Side-chain choices in a minibinder against a Citrobacter LuxR-type protein

The surface that the binder covers combines helices and loops, with aromatic and aliphatic side chains alongside charged ones. It belongs to an HTH luxR-type domain-containing protein from Citrobacter, and the binder is a helical miniprotein of 63 residues.

Target sequence: MYLVITQDRFLFYSISCILGPDMTEHIRCVEDICLQRHRHAHVILDTFKNNVIYTPLAERIALIEPERMYIMSPFGIKKCFPGMKVRFIPRAIQVQDLKELVVHGRFYEWQPKIYLTRRQHHIITMTLLHKSQRVITDDLNISIKTLFSHKYNIMLLLNLKKFSGLMSHPFSLYLRYEQHDMHGMAE

Starting binder sequence: MNEEEVREFERKYPDLYRAIEELAEKKGIPREEFLEFLETADQNPPLFGAFVQNQLDEIKAAE

Co-folded model of the target and the binder:
């Protein structure tokens, strides 16, 4: 059983056609996941086309203990799914490669192009919370010059013309979620 | 999707474009939805192509 988590109906139809309609179920929200029926399912997670992961969804996925996760994402969001077997797949994966990976377990080497450092996630999180540059530099114990360097690199990674464009970036929730994982660490 | 983006898609994926065109014609899909199909296909060409071909095969089997 494959849970196809997407807001894109045509992506679901495509995967369902390839893997079989009896083997796939379309998941649009947290409530579509049944803890009993979907236990140990395989999960195919789409994060494109305004699909946004949020904490309740990630927690619900964890409760079913997926056999494997296959994630379509421009970002490395593995930290959202600790302890799970995660494989990243490209947006333009070929049909046969998808089948070999998800049906036959064949190794498929691909990684997202965008990985943010822990420092970059922290700066993004504080920026999205409207913290001043002084607050950010004090909290991170860095110079203002170092902060500008981080902000510039973030702009390059996210293809932003201005740093303020971060507030409307389609993956802002994913960027925040990586920081939430740090706060959830056990002591 | 604008007319230039449509022409670029057709140039890049001519067989897929023709298949989507055929499916849209056979299903009576309006222009707005046809453009939505092209946008979807541009983001996932192999997977959406499999869906389109499956739909066309079903139509032909029913004829």

All structures and changes in binding described here are computed predictions, not experimental observations. Each mutant is made from, and compared with, the best design so far, called the parent sequence.

F51L is predicted to impair binding. The edit replaces an aromatic ring in the binder's fourth helix with a smaller, branched side chain. Neither sequence can be placed reliably on the target, so contacts cannot explain the decline.

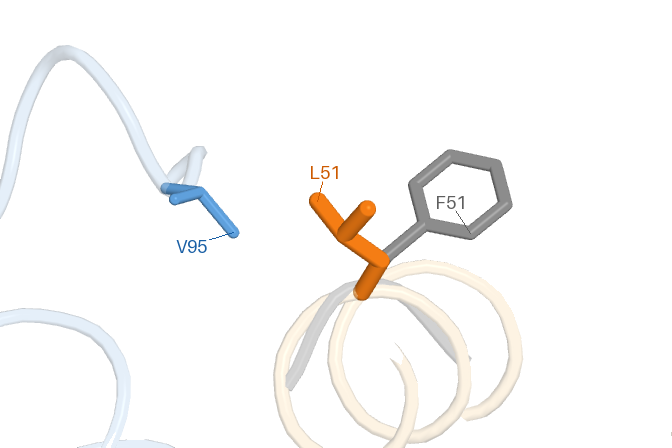
F51L near target Val95, with the old binder laid onto the new pose, the old side chain in gray, the new in orange and the target in blue. These views use one predicted model apiece and draw its polar contacts as dashes; some don't hold up in repeat predictions, and the text doesn't count them.

L47F+F51L is inferior by the score. Leucine and phenylalanine trade places within the fourth helix, leaving its composition unchanged. How the binder sits on the target remains uncertain.

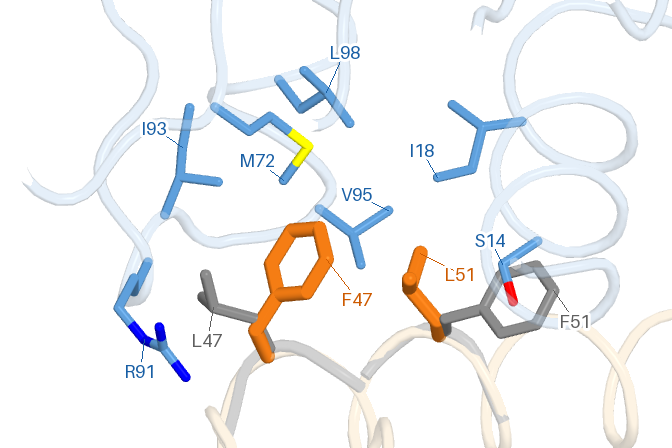
L47F+F51L near target Ser14, Ile18, Ile93 and Leu98, with the old binder overlaid on the new pose.

L47W+F48I is predicted to be harmful. One fourth-helix position gains a bulky ring while its neighbor loses one. Without a dependable model of the complex, neither edit can be tied to a contact.

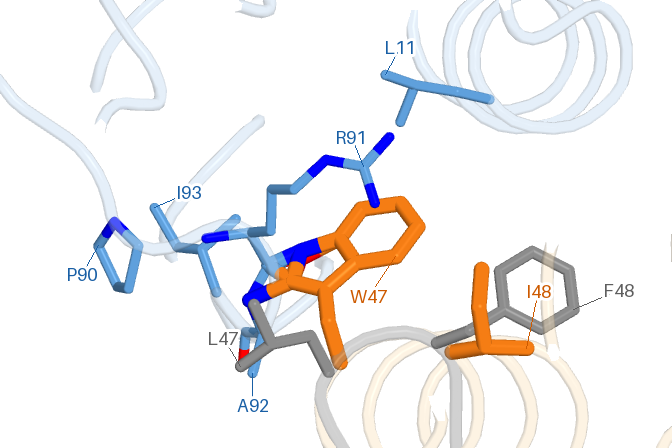
L47W+F48I near target Leu11, Arg91 and Ile93, with the old binder overlaid on the new pose.

F37Y is predicted to be harmless, leaving computed binding about level. Adding a hydroxyl to this ring in the binder's third helix does not settle the binder's placement, and the parent sequence stays.

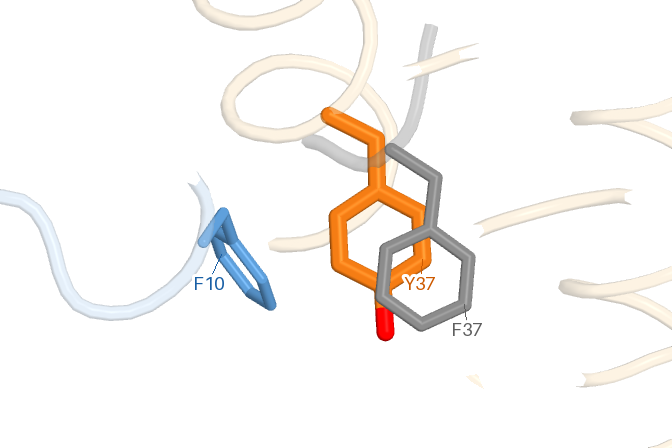
F37Y beside target Phe10.

With F37L+T40W, computed binding goes down. The third helix loses a ring at one position and gains a larger one a turn later. The complex is still too uncertain to suggest a cause.

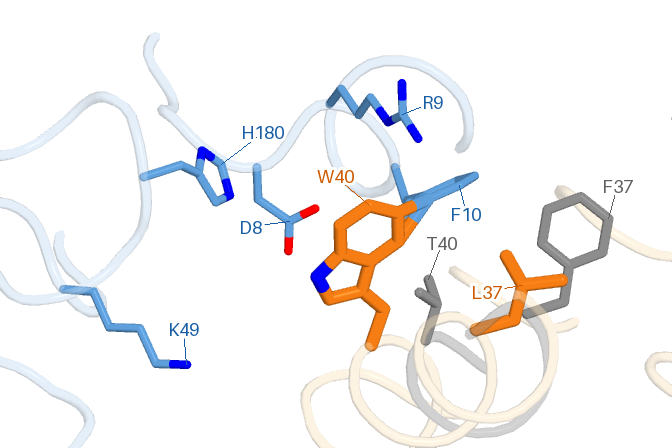
F37L+T40W with target Asp8, Arg9, Phe10 and Lys49.

F37M is predicted to improve binding greatly. The binder, previously without a reliable placement, now adopts a defined one in which its Met37 rests against target Phe10. Methionine is unbranched and flexible, and probably adapts to that ring in a way the stiffer phenylalanine and tyrosine cannot. This mutant becomes the parent sequence.

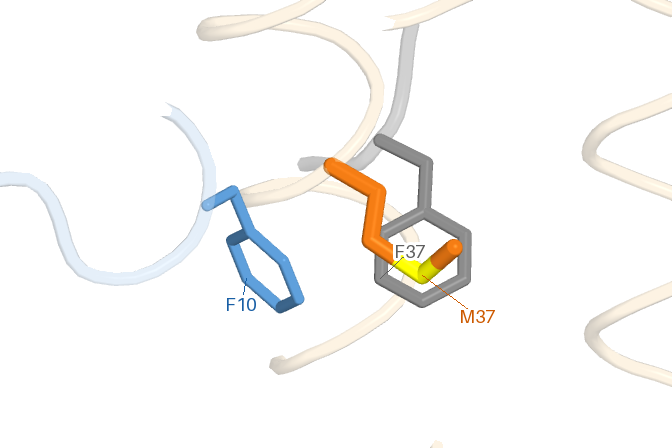
F37M beside target Phe10.

T40Y is far inferior by the score. Binder Thr40 hydrogen-bonds to target Asp8 and lies against both Asp8 and Phe10. Tyrosine touches these and target Leu11 too, but the hydrogen bond disappears, and binder Glu33 and Glu36 lose contact with Phe10. The large ring may hold the third helix away from its preferred seat.

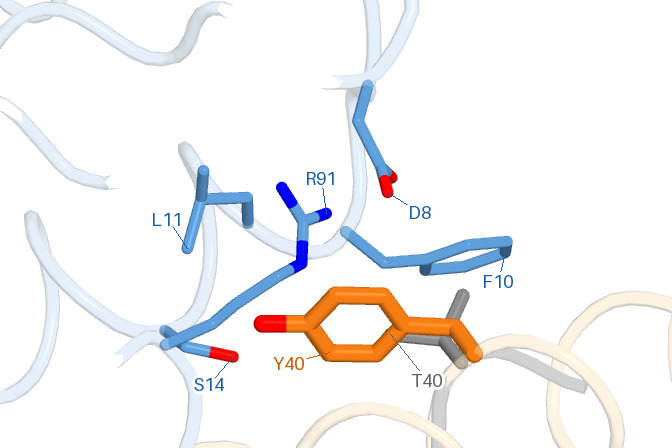
T40Y near target Asp8, Phe10 and Leu11, with the old binder overlaid on the new pose.

T40S+F51Y is predicted to be helpful. Binder Ser40 keeps the hydrogen bond to target Asp8 while shedding threonine's packing contacts, and Tyr51 lies against target Tyr13 and Ser14 as phenylalanine does. Binder Asn44 gains hydrogen bonds to the backbone of target Arg91 and Ile93, although binder Gln43 and Pro46 give up contacts with that same loop. The benefit cannot be assigned to either edit alone, and both are carried forward.

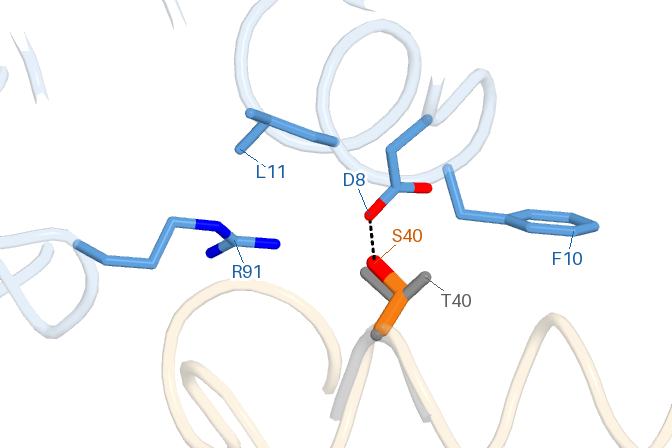
T40S with target Asp8, Phe10, Leu11 and Arg91.

Computed binding falls with S40K+F48M. Binder Lys40 touches target Asp8 and Phe10 but lacks serine's hydrogen bond, while binder Met48 retains phenylalanine's contact with Phe10. The missing bond is a plausible cause, though contacts also shift elsewhere and the pair does not separate the two edits.

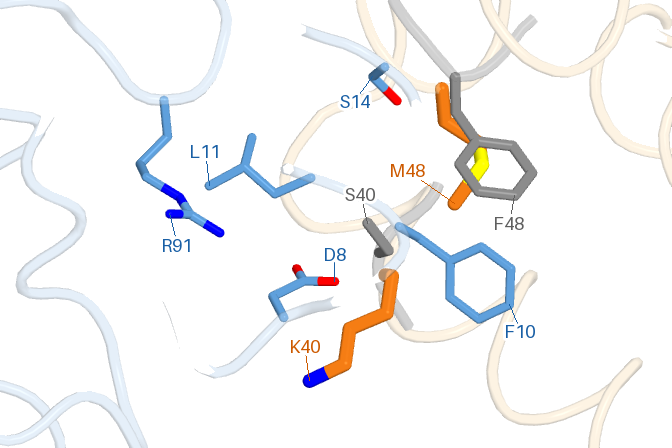
S40K+F48M with target Asp8, Phe10, Leu11 and Ser14.

E36Y is predicted to impair binding. Binder Glu36 forms a salt bridge with target Arg9 and touches Phe10. Tyrosine spreads over target Asp8, Arg9 and Phe10 and hydrogen-bonds to the backbone of Gln7, but it is uncharged. Its broader contact apparently does not repay the loss of the salt bridge.

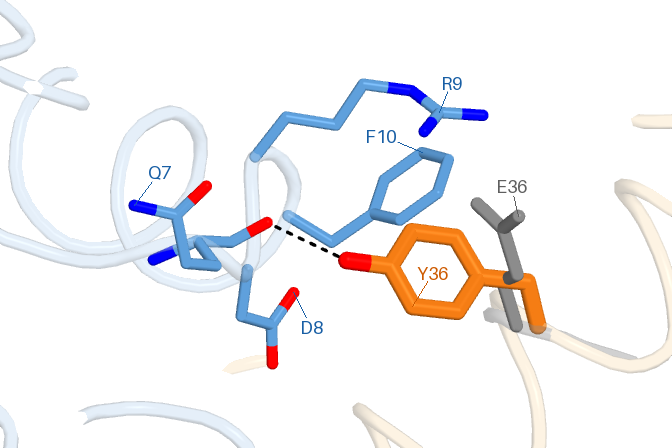
E36Y with target Gln7, Asp8, Arg9 and Phe10.

With N44S, computed binding goes up sharply. Binder Asn44, in the loop between the third and fourth helices, hydrogen-bonds to the backbone of target Arg91 and Ile93, whereas serine bonds to both the backbone and the side chain of Arg91. Binder Gln43 gains a backbone-to-backbone hydrogen bond with target Ala92, and binder Pro45 and Pro46 settle against that alanine. The shorter side chain seems to let this turn fit the target loop more closely. The edit joins the parent sequence.

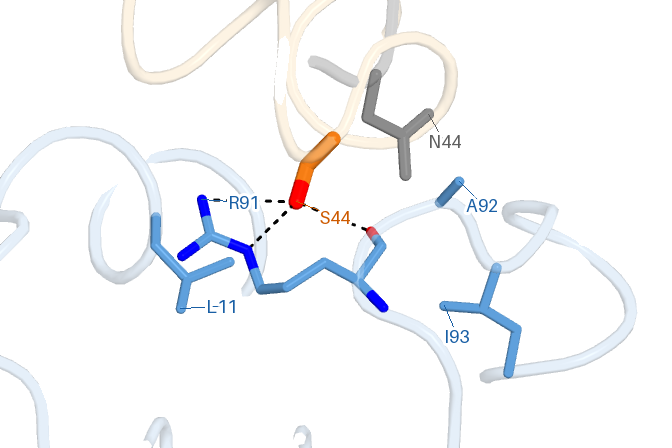
N44S with target Leu11, Arg91, Ala92 and Ile93.

Y51I is predicted to be very harmful. Isoleucine keeps tyrosine's contacts with target Tyr13 and Ser14 and adds Cys17, but binder Ala50 parts from target Ile18, and binder Asn54 from Cys17. A flat ring may seat the fourth helix better than a branched aliphatic group, which would also agree with the result for F51L.

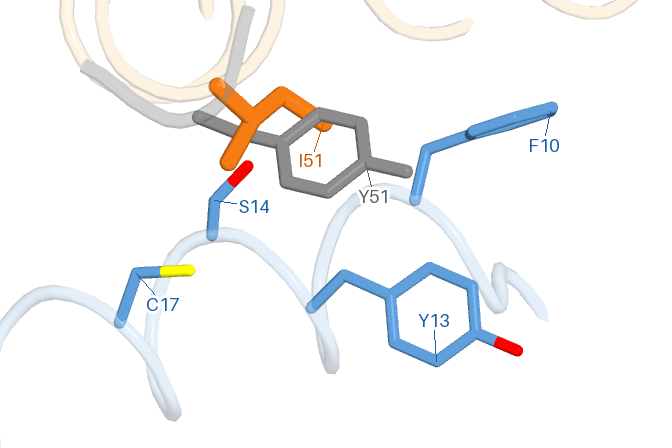
Y51I with target Phe10, Tyr13, Ser14 and Cys17.

L47Y sends computed binding steeply down. Binder Leu47 nestles among target Ile18, Ile93, Val95 and Leu98, and its backbone hydrogen-bonds to target Ser14. With tyrosine, the binder can no longer be placed with confidence. This aliphatic pocket probably has little room for a ring, consistent with the earlier pairs containing L47F and L47W.

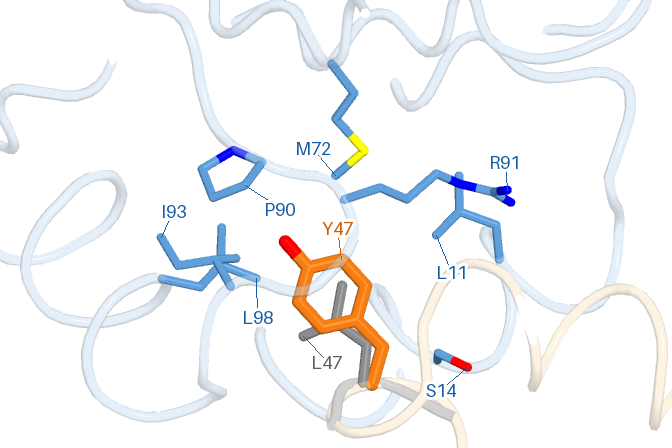
L47Y with target Leu11, Ser14, Met72, Ile93 and Leu98.

Q43E+P46L is inferior by the score. Binder Glu43 preserves glutamine's contacts and adds a salt bridge to target Lys49. However, where binder Pro46 covers target Ala92, Ile93 and Gln94, leucine reaches only Gln94, and binder Ala50 leaves target Ile18. Losing a rigid proline near the start of the helix may outweigh the new charge pair, but neither edit is tested alone.

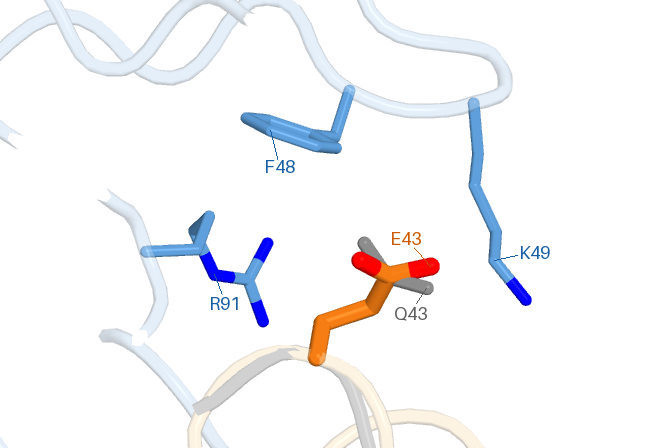
Q43E with target Phe48, Lys49 and Arg91.

S40K on its own is predicted to be harmful. Lysine again exchanges serine's hydrogen bond to target Asp8 for packing against Asp8 and Phe10, and the backbone bond between binder Gln43 and target Ala92 is lost. No salt bridge forms with Asp8 despite the opposite charges, perhaps because lysine is too long for so close a partner.

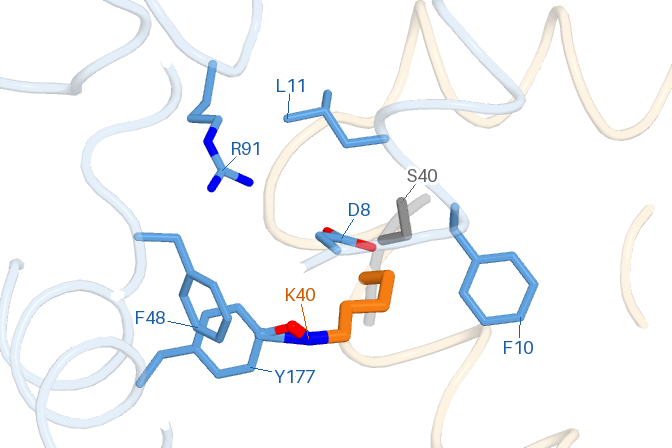
S40K with target Asp8, Phe10, Leu11 and Arg91.

M37L is predicted to impair binding severely. Leucine touches target Phe10 as methionine does, but binder Glu33 and Glu36 come away from that ring, and binder Gln43 loses its backbone bond to target Ala92. The two side chains are similar in size and both hydrophobic, so it is probably leucine's branching that disturbs the fit of the helix.

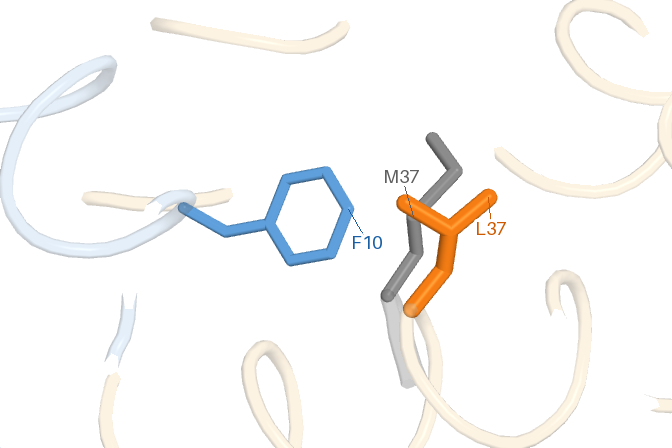
M37L beside target Phe10.

E33K+M37I is far inferior by the score. Binder Glu33 pairs with target Arg9 and touches Phe10, while lysine gives up both contacts and puts a positive charge near the arginine. Binder Ile37 still meets Phe10 but is branched, like leucine. Repulsion and poor shape may both contribute, in unknown proportions.

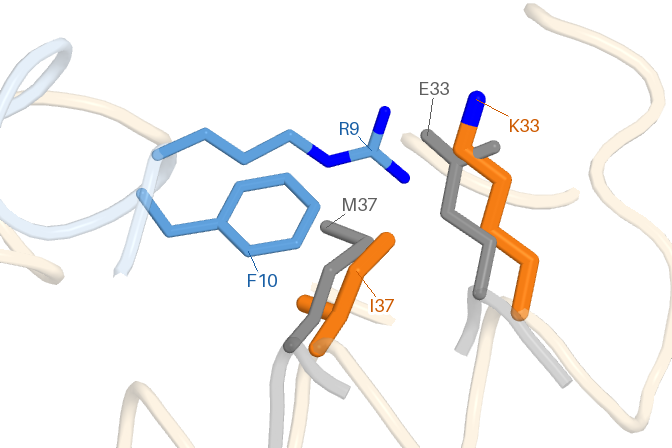
E33K+M37I with target Arg9 and Phe10.

The best design overall carries F37M+T40S+N44S+F51Y. It is far superior to the start by the score, and its interface is modelled with confidence.

Final binder sequence: MNEEEVREFERKYPDLYRAIEELAEKKGIPREEFLEMLESADQSPPLFGAYVQNQLDEIKAAE

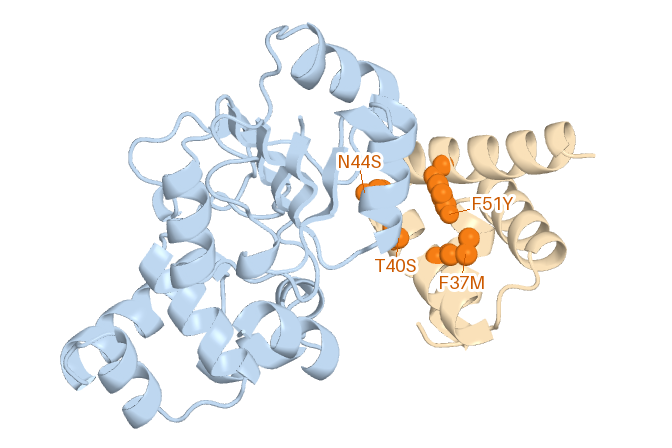
The whole final complex, with the target in pale blue, the binder in pale orange and the side chains that differ from the start as orange spheres.

Along the binder's third helix, the predictions favor a flexible methionine at position 37 against target Phe10, and glutamates at 33 and 36 to pair with target Arg9. They favor small hydrogen-bonding side chains where the chains appear to approach closely: serine at 40 for target Asp8, and serine at 44 for target Arg91. In the fourth helix, they favor leucine at 47 in the target's aliphatic pocket and an aromatic ring at 51 against target Tyr13 and Ser14. Binder Pro46 and Phe48 also seem worth keeping, although the evidence for them comes only from paired edits.

The choices to avoid in the binder, by the same predictions, are rings or branched side chains at 37, long or bulky ones at 40, aromatics at 47, branched aliphatics at 51, and loss of the negative charges facing target Arg9. A side chain that touches more of the target can still lower computed binding when it costs a hydrogen bond, a salt bridge or the contacts of its neighbors.